# Reshaping a nanobody's loops against a DUF4367 protein

The nanobody in this post covers a patch of β-strands bordered by helices on a DUF4367 domain-containing protein from Bacillota. Valine, methionine and tryptophan side chains make part of this surface greasy, while lysine and arginine add positive charge.

Target sequence: MGTYVEKPSLKVDWEQYADHATNDSMVKRGINQEMVDSYVANGKALSQGNGKYAFVSRDGVAVVTSNGKLVTTWSSANFDANMLEIVDKLFGKGK

Starting nanobody: QVQLVESGGGLVQAGGSLRLSCAASGSIYDAKKLGWYRQAPGKQRELVAAINFLEFETYADSVKGRFTLSRDNAKNTVYLQMNSLKPEDTAVYYCNVYDLDEYWGQGTQVTVSS

Nothing here is measured in an experiment; structures and outcomes alike are computational predictions. Numbering is sequential along each chain and follows no antibody scheme. Each trial mutates the best nanobody so far, called the parent sequence, in its binding loops, CDR1 to CDR3.

## Trial 1: Leucine 54 to phenylalanine

Does this mutation compromise recognition of the target?

Prediction: Yes, recognition suffers.

In CDR2, Leu54 rests against target Val56 and Ile86 and forms a backbone hydrogen bond with target Gly2. With phenylalanine, the binder cannot be placed reliably, perhaps because the rigid ring needs more room than this spot offers. Leucine stays.

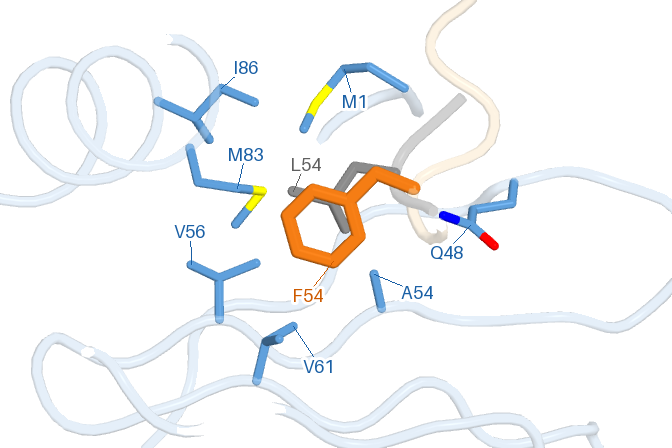
Leucine 54 to phenylalanine near target Val56, Val61 and Ile86, with the old side chain gray, the new one orange and target residues blue. Each close-up shows one of several predicted models, with close polar atoms joined by dashes; the description keeps to bonds found in a majority of the models.

## Trial 2: Aspartate 30 to serine, phenylalanine 53 to tyrosine, threonine 58 to serine

How do these mutations alter the interaction?

Prediction: They diminish it.

Binder Asp30 forms a salt bridge with target Arg29, which neutral serine cannot replace. Binder Phe53 lies against target Val61, Thr72, Trp74 and Met83, while binder Thr58 only grazes the surface. No dependable complex emerges, and all three mutations are dropped. The lost charge is one possible cause.

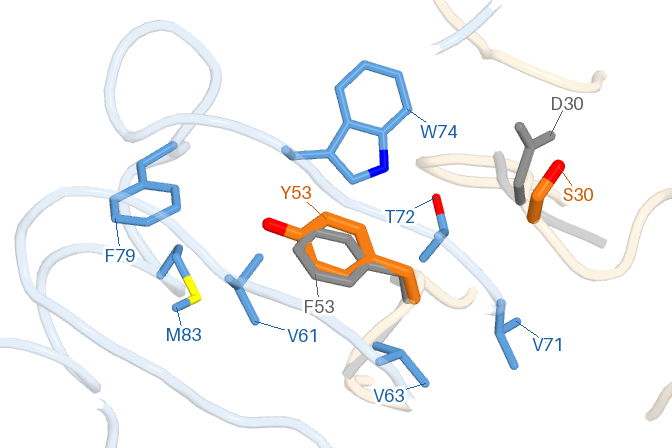
Phenylalanine 53 to tyrosine and aspartate 30 to serine, with target Val61, Thr72 and Trp74.

## Trial 3: Tyrosine 29 to serine, asparagine 52 to phenylalanine, leucine 100 to proline

Is this variant a tighter or looser binder than the parent sequence?

Prediction: Looser.

Binder Tyr29 touches target Val71, and binder Leu100 leans on target Lys28, Arg29 and Trp74. Serine and proline offer less packing surface, while phenylalanine adds bulk at a marginal contact. Any of these could explain the variant's uncertain placement, and none is kept.

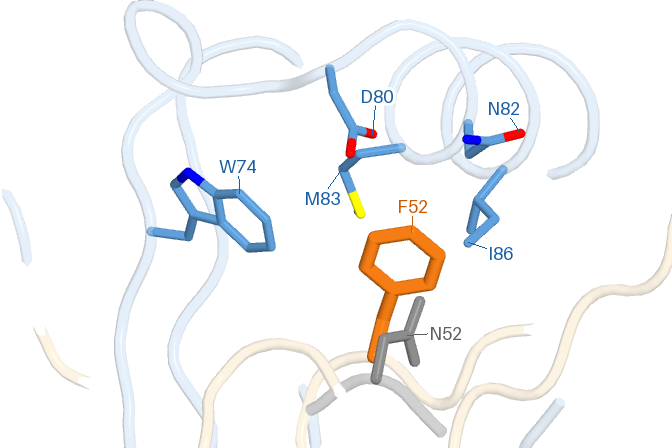
Asparagine 52 to phenylalanine, with target Asn82 and Met83.

## Trial 4: Leucine 54 to histidine, phenylalanine 56 to leucine, aspartate 99 to tryptophan

True or false: these mutations boost affinity?

Prediction: False; affinity falls sharply.

Histidine brings polarity to the greasy surroundings of binder Leu54. Leucine removes the ring that meets target Asn82, and tryptophan puts bulk where binder Asp99 just brushes target Arg29 and Trp74. No clear binding mode remains to show which matters most. The parent sequence stands.

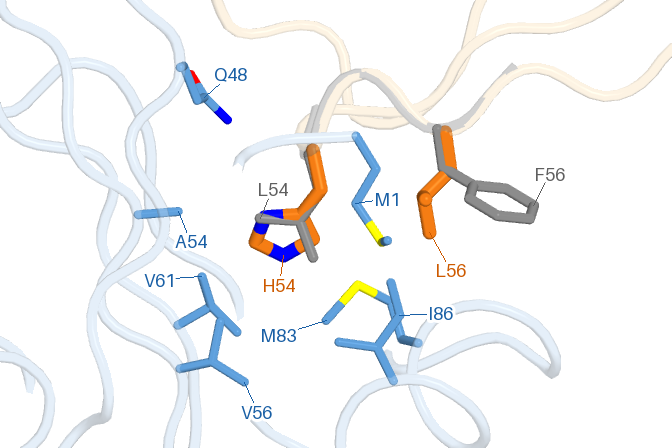
Leucine 54 to histidine and phenylalanine 56 to leucine, laid onto the parent's pose beside target Met1, Val56 and Ile86.

## Trial 5: Aspartate 30 to tyrosine, leucine 54 to methionine

Does this pair weaken or strengthen the binder's grip?

Prediction: It weakens it.

Methionine keeps position 54 hydrophobic, but tyrosine replaces a compact acid that bonds to target Ser25 and Arg29 with a large neutral ring. That may be the costlier change, although the modelled complex is too uncertain to tell. Neither carries forward.

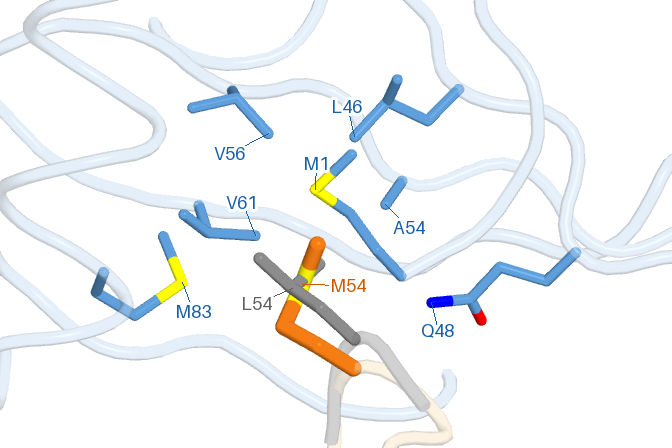
Leucine 54 to methionine, with target Val56, Val61 and Met83.

## Trial 6: Phenylalanine 53 to alanine

Does alanine here compromise recognition?

Prediction: No, recognition improves greatly.

Alanine gives up the ring's packing against target Val61, Thr72, Trp74 and Met83, keeping only a backbone hydrogen bond to target Gln48. Neighboring binder Leu54 now reaches target Val61. The loop may settle more comfortably, but the contacts do not explain so large a gain. Ala53 joins the parent sequence.

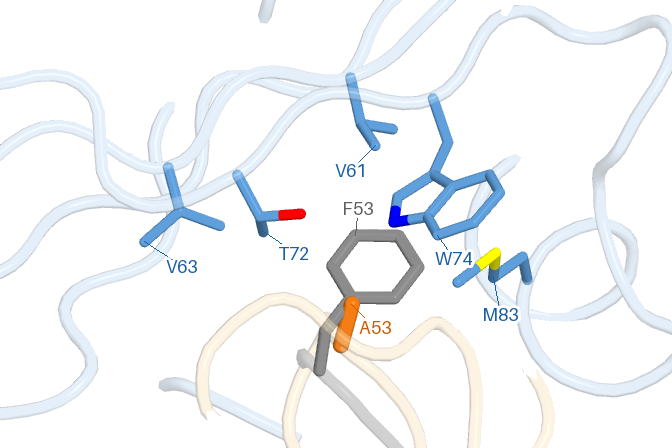
Phenylalanine 53 to alanine, with target Val61, Trp74 and Met83.

## Trial 7: Tyrosine 29 to glutamate, alanine 53 to tyrosine, leucine 54 to valine

How does this combination change the interaction?

Prediction: It enhances it.

Binder Glu29 still touches target Val71 and adds a salt bridge to target Lys52, which loses its bridge to binder Glu55. Tyrosine restores ring packing against target Val61, Trp74 and Met83. The shorter valine keeps target Gly2 and Met83 as partners but releases target Val56, Val61 and Ile86. Elsewhere, binder Asp30 trades packing on target Thr72 for a hydrogen bond.

A smaller residue at 54 may make room for a ring at 53, though no mutation can be credited alone. All three carry forward.

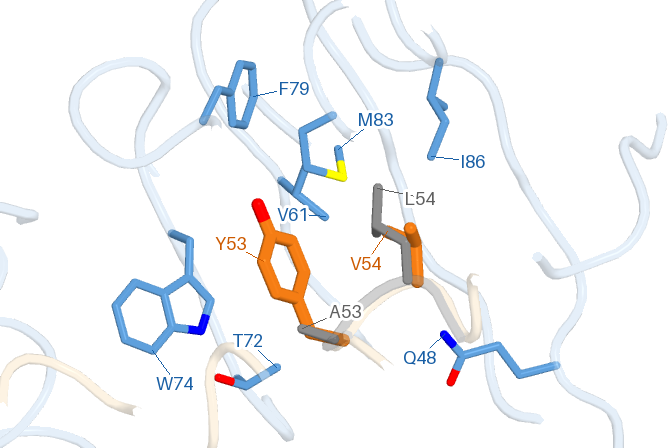
Leucine 54 to valine and alanine 53 to tyrosine, with target Val61, Trp74 and Met83.

## Trial 8: Aspartate 30 to threonine, valine 54 to glutamine

Does this variant bind more tightly or more loosely than the parent sequence?

Prediction: Far more loosely.

Threonine cannot reproduce the salt bridge to target Arg29, and glutamine puts a long polar side chain where valine meets target Met83. Either could explain why the binder finds no convincing position. Both are discarded.

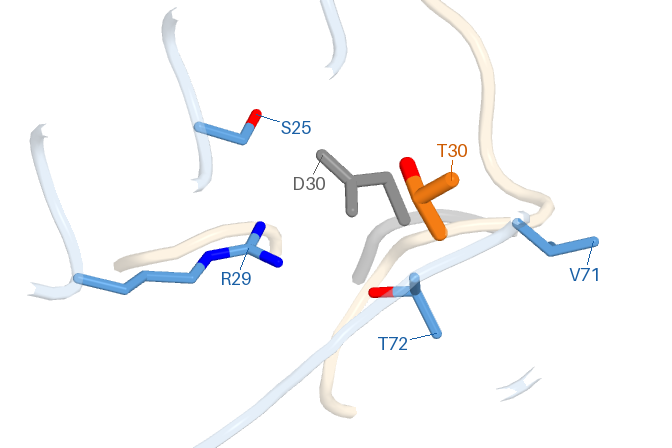
Aspartate 30 to threonine, laid onto the parent's pose beside target Ser25, Arg29 and Thr72.

## Trial 9: Glutamate 29 to serine, tyrosine 53 to histidine

True or false: this pair raises affinity?

Prediction: False; affinity drops steeply.

Serine removes the charge that pairs with target Lys52, while histidine offers a smaller, more polar ring to target Val61, Trp74 and Met83. The binding geometry becomes unreliable, plausibly because two loops lose support together. The parent sequence is unchanged.

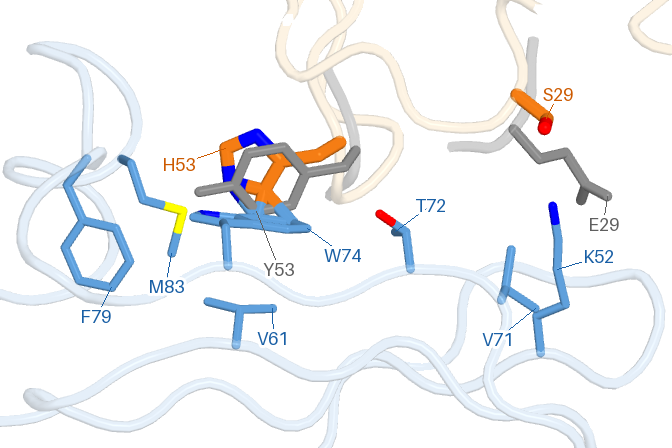
Tyrosine 53 to histidine and glutamate 29 to serine, with target Lys52, Val71 and Trp74.

## Trial 10: Phenylalanine 56 to valine

Does valine here weaken or strengthen the grip?

Prediction: It weakens it.

Binder Phe56 spans target Met1, Asn82 and Ile86. Valine keeps the first two but falls short of the isoleucine, and binder Glu55 also loses its packing against target Met1. Reach seems to matter here as well as greasiness, so phenylalanine stays.

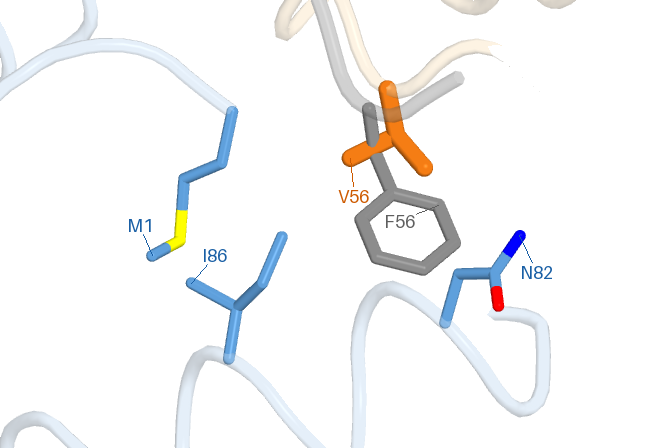
Phenylalanine 56 to valine, with target Met1, Asn82 and Ile86.

## Trial 11: Glutamate 29 to tyrosine, lysine 32 to leucine, valine 54 to isoleucine

Do these mutations compromise recognition?

Prediction: Yes, recognition is poorer.

Isoleucine touches more of the target, adding Met1, Ala54 and Ile86, but loses the backbone bond to target Gly2. Tyrosine gives up the salt bridge to target Lys52, and leucine the hydrogen bond to target Asn78. Binder Asp30 also loses hydrogen bonds to target Ser25 and Thr72. New contacts, including a restored bridge from binder Glu55 to target Lys52, apparently do not compensate. The set is dropped.

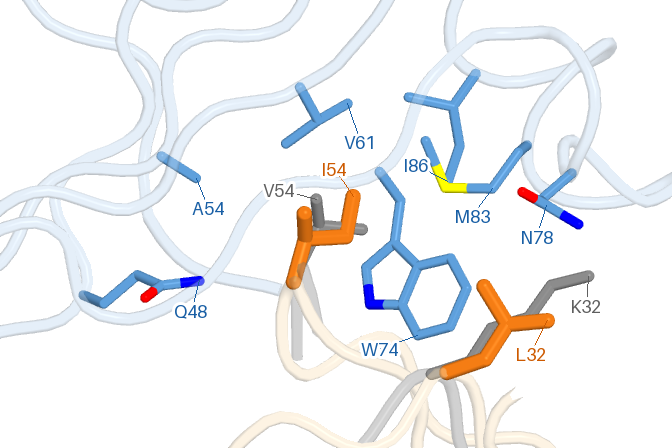
Valine 54 to isoleucine and lysine 32 to leucine, with target Trp74, Asn78, Met83 and Ile86.

## Trial 12: Tyrosine 53 to leucine

What does this mutation do to the interaction?

Prediction: It diminishes it.

Leucine keeps the backbone bond to target Gln48 and touches the same target residues, Val61, Trp74 and Met83, so the contacts leave the loss unexplained. Tyrosine's flat, hydroxyl-tipped ring may simply fit better, and it is retained.

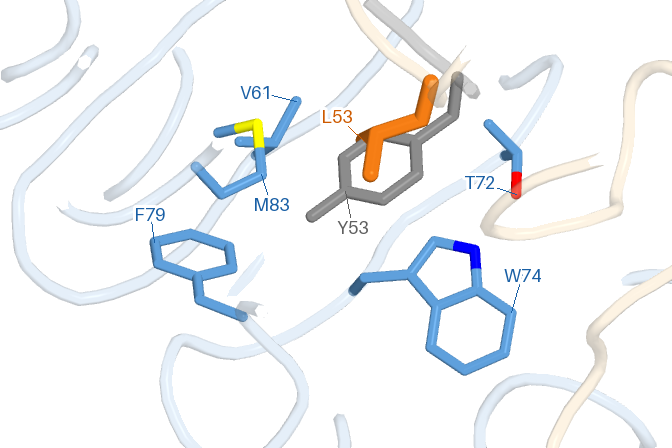
Tyrosine 53 to leucine, with target Val61, Trp74 and Met83.

## Trial 13: Tyrosine 53 to lysine, phenylalanine 56 to leucine, leucine 100 to asparagine

Relative to the parent sequence, is this binder tighter or looser?

Prediction: Much looser.

Binder Tyr53 and Leu100 both lie against target Trp74, where charged lysine and polar asparagine are probably costly to bury. Leucine also shortens the side chain that reaches target Ile86. The variant has no well-defined placement and is set aside.

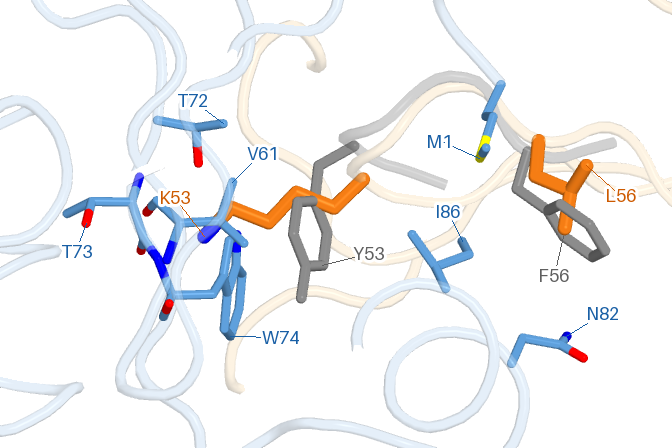
Phenylalanine 56 to leucine and tyrosine 53 to lysine, laid onto the parent's pose beside target Met1, Trp74 and Ile86.

## Trial 14: Lysine 32 to leucine, glutamate 102 to aspartate

True or false: these mutations increase affinity?

Prediction: True, affinity rises.

Leucine loses lysine's hydrogen bond to the backbone of target Asn78 but still packs against that residue and target Trp74. Binder position 102 makes no lasting contact before or after. Nearby in CDR3, however, Asp99 and Asp101 both gain salt bridges to target Lys28, while binder Leu100 leaves target Arg29.

Removing a positive charge may suit this basic surface, or the shorter acid may reposition CDR3. The trial cannot separate these effects, and both mutations carry forward.

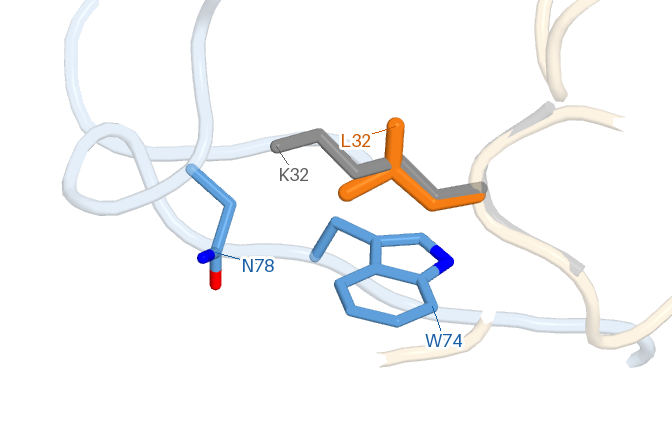
Lysine 32 to leucine, with target Trp74 and Asn78.

## Trial 15: Asparagine 52 to phenylalanine, tyrosine 53 to asparagine, glutamate 55 to leucine

Do these CDR2 mutations weaken or strengthen the grip?

Prediction: They weaken it severely.

Position 52, which only skims target Met83, gains a ring, while the well-packed position 53 loses one. Leucine replaces an acid lying against target Met1 and Gln48. No trustworthy complex results. Losing tyrosine probably contributes, and the parent sequence stands.

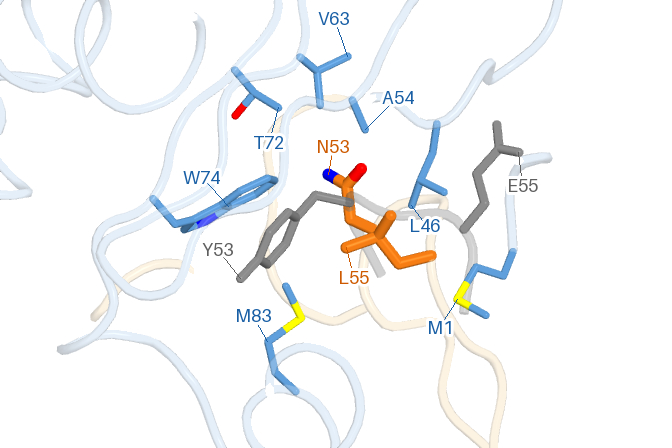
Tyrosine 53 to asparagine and glutamate 55 to leucine, with target Met1, Trp74 and Met83.

## Trial 16: Tyrosine 53 to phenylalanine

Does removing this hydroxyl compromise recognition?

Prediction: Yes, recognition declines.

Phenylalanine keeps tyrosine's partners and adds target Thr72, and binder Asp99 even gains a salt bridge to target Arg29. The contacts therefore do not account for the result. The hydroxyl seems useful despite having no identified bonding partner, and tyrosine stays.

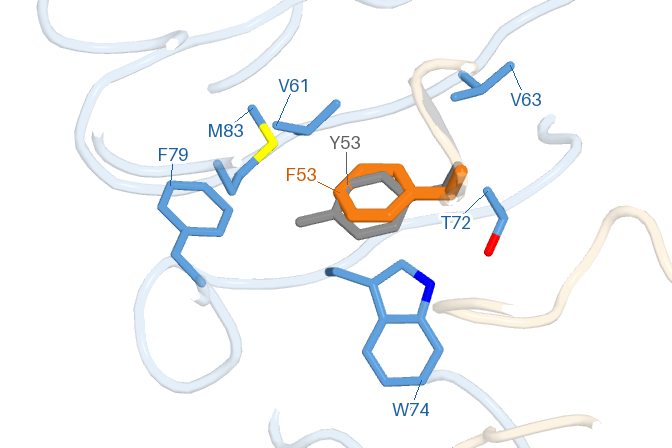
Tyrosine 53 to phenylalanine, with target Val61, Thr72 and Trp74.

## Trial 17: Valine 54 to glutamine

How does glutamine here alter the interaction?

Prediction: It diminishes it greatly.

Binder Val54 nestles against target Met83 while its backbone bonds to target Gly2. With glutamine, the binder's position becomes uncertain, suggesting that a long polar side chain fits this hydrophobic spot poorly. That alone could explain trial 8. Valine is kept.

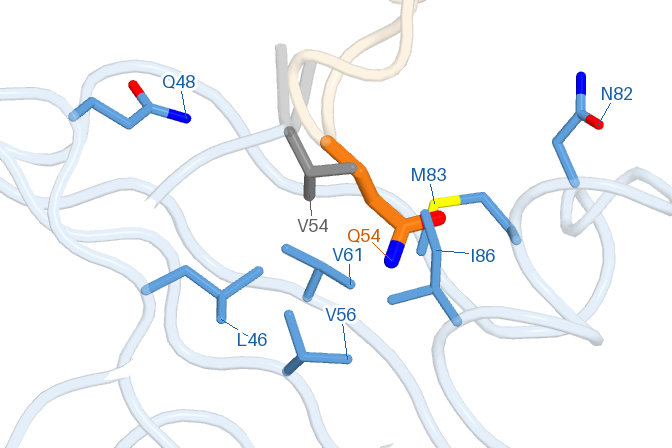
Valine 54 to glutamine, laid onto the parent's pose beside target Val61, Met83 and Ile86.

## The final design

The best design comes from trial 14 and is predicted to bind far better than the start, with a confidently modelled interface. It carries tyrosine 29 to glutamate, lysine 32 to leucine, phenylalanine 53 to tyrosine, leucine 54 to valine and glutamate 102 to aspartate.

Final sequence: QVQLVESGGGLVQAGGSLRLSCAASGSIEDALKLGWYRQAPGKQRELVAAINYVEFETYADSVKGRFTLSRDNAKNTVYLQMNSLKPEDTAVYYCNVYDLDDYWGQGTQVTVSS

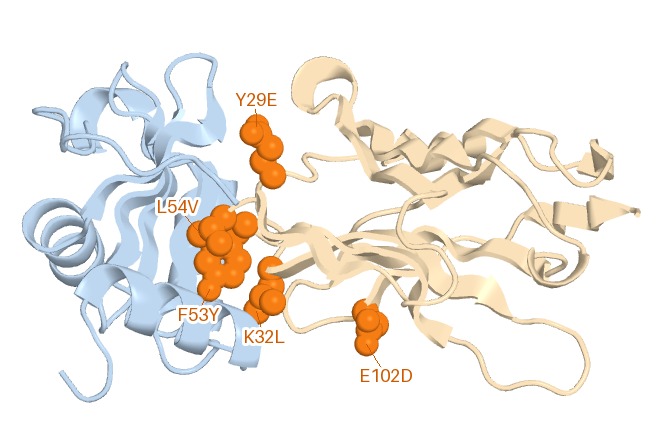
The final complex, with the target pale blue, the binder pale orange and side chains that differ from the start as orange spheres.

## What this target wants from a binder

The predictions favor a CDR2 that fits the hydrophobic patch, with tyrosine at 53, compact valine at 54 and far-reaching phenylalanine at 56, held by backbone bonds to target Met1, Gly2 and Gln48. At 53, tyrosine beats leucine and phenylalanine directly. Alanine also beats phenylalanine beside binder Leu54, so a ring is not always an advantage.

Around this core, they favor acids facing the target's positive charges: binder Glu29 with target Lys52, binder Asp30 with target Arg29, and binder Asp99 and Asp101 with target Lys28. Leucines at binder positions 32 and 100 cover target Trp74. These preferences are less certain, since none is tested alone.

The predictions argue against phenylalanine or glutamine at 54, a shorter side chain at 56 and, from combined mutations only, giving up the acids at 29 and 30 or putting histidine, lysine or asparagine at 53. They also caution against choosing a side chain merely because it touches more of the target.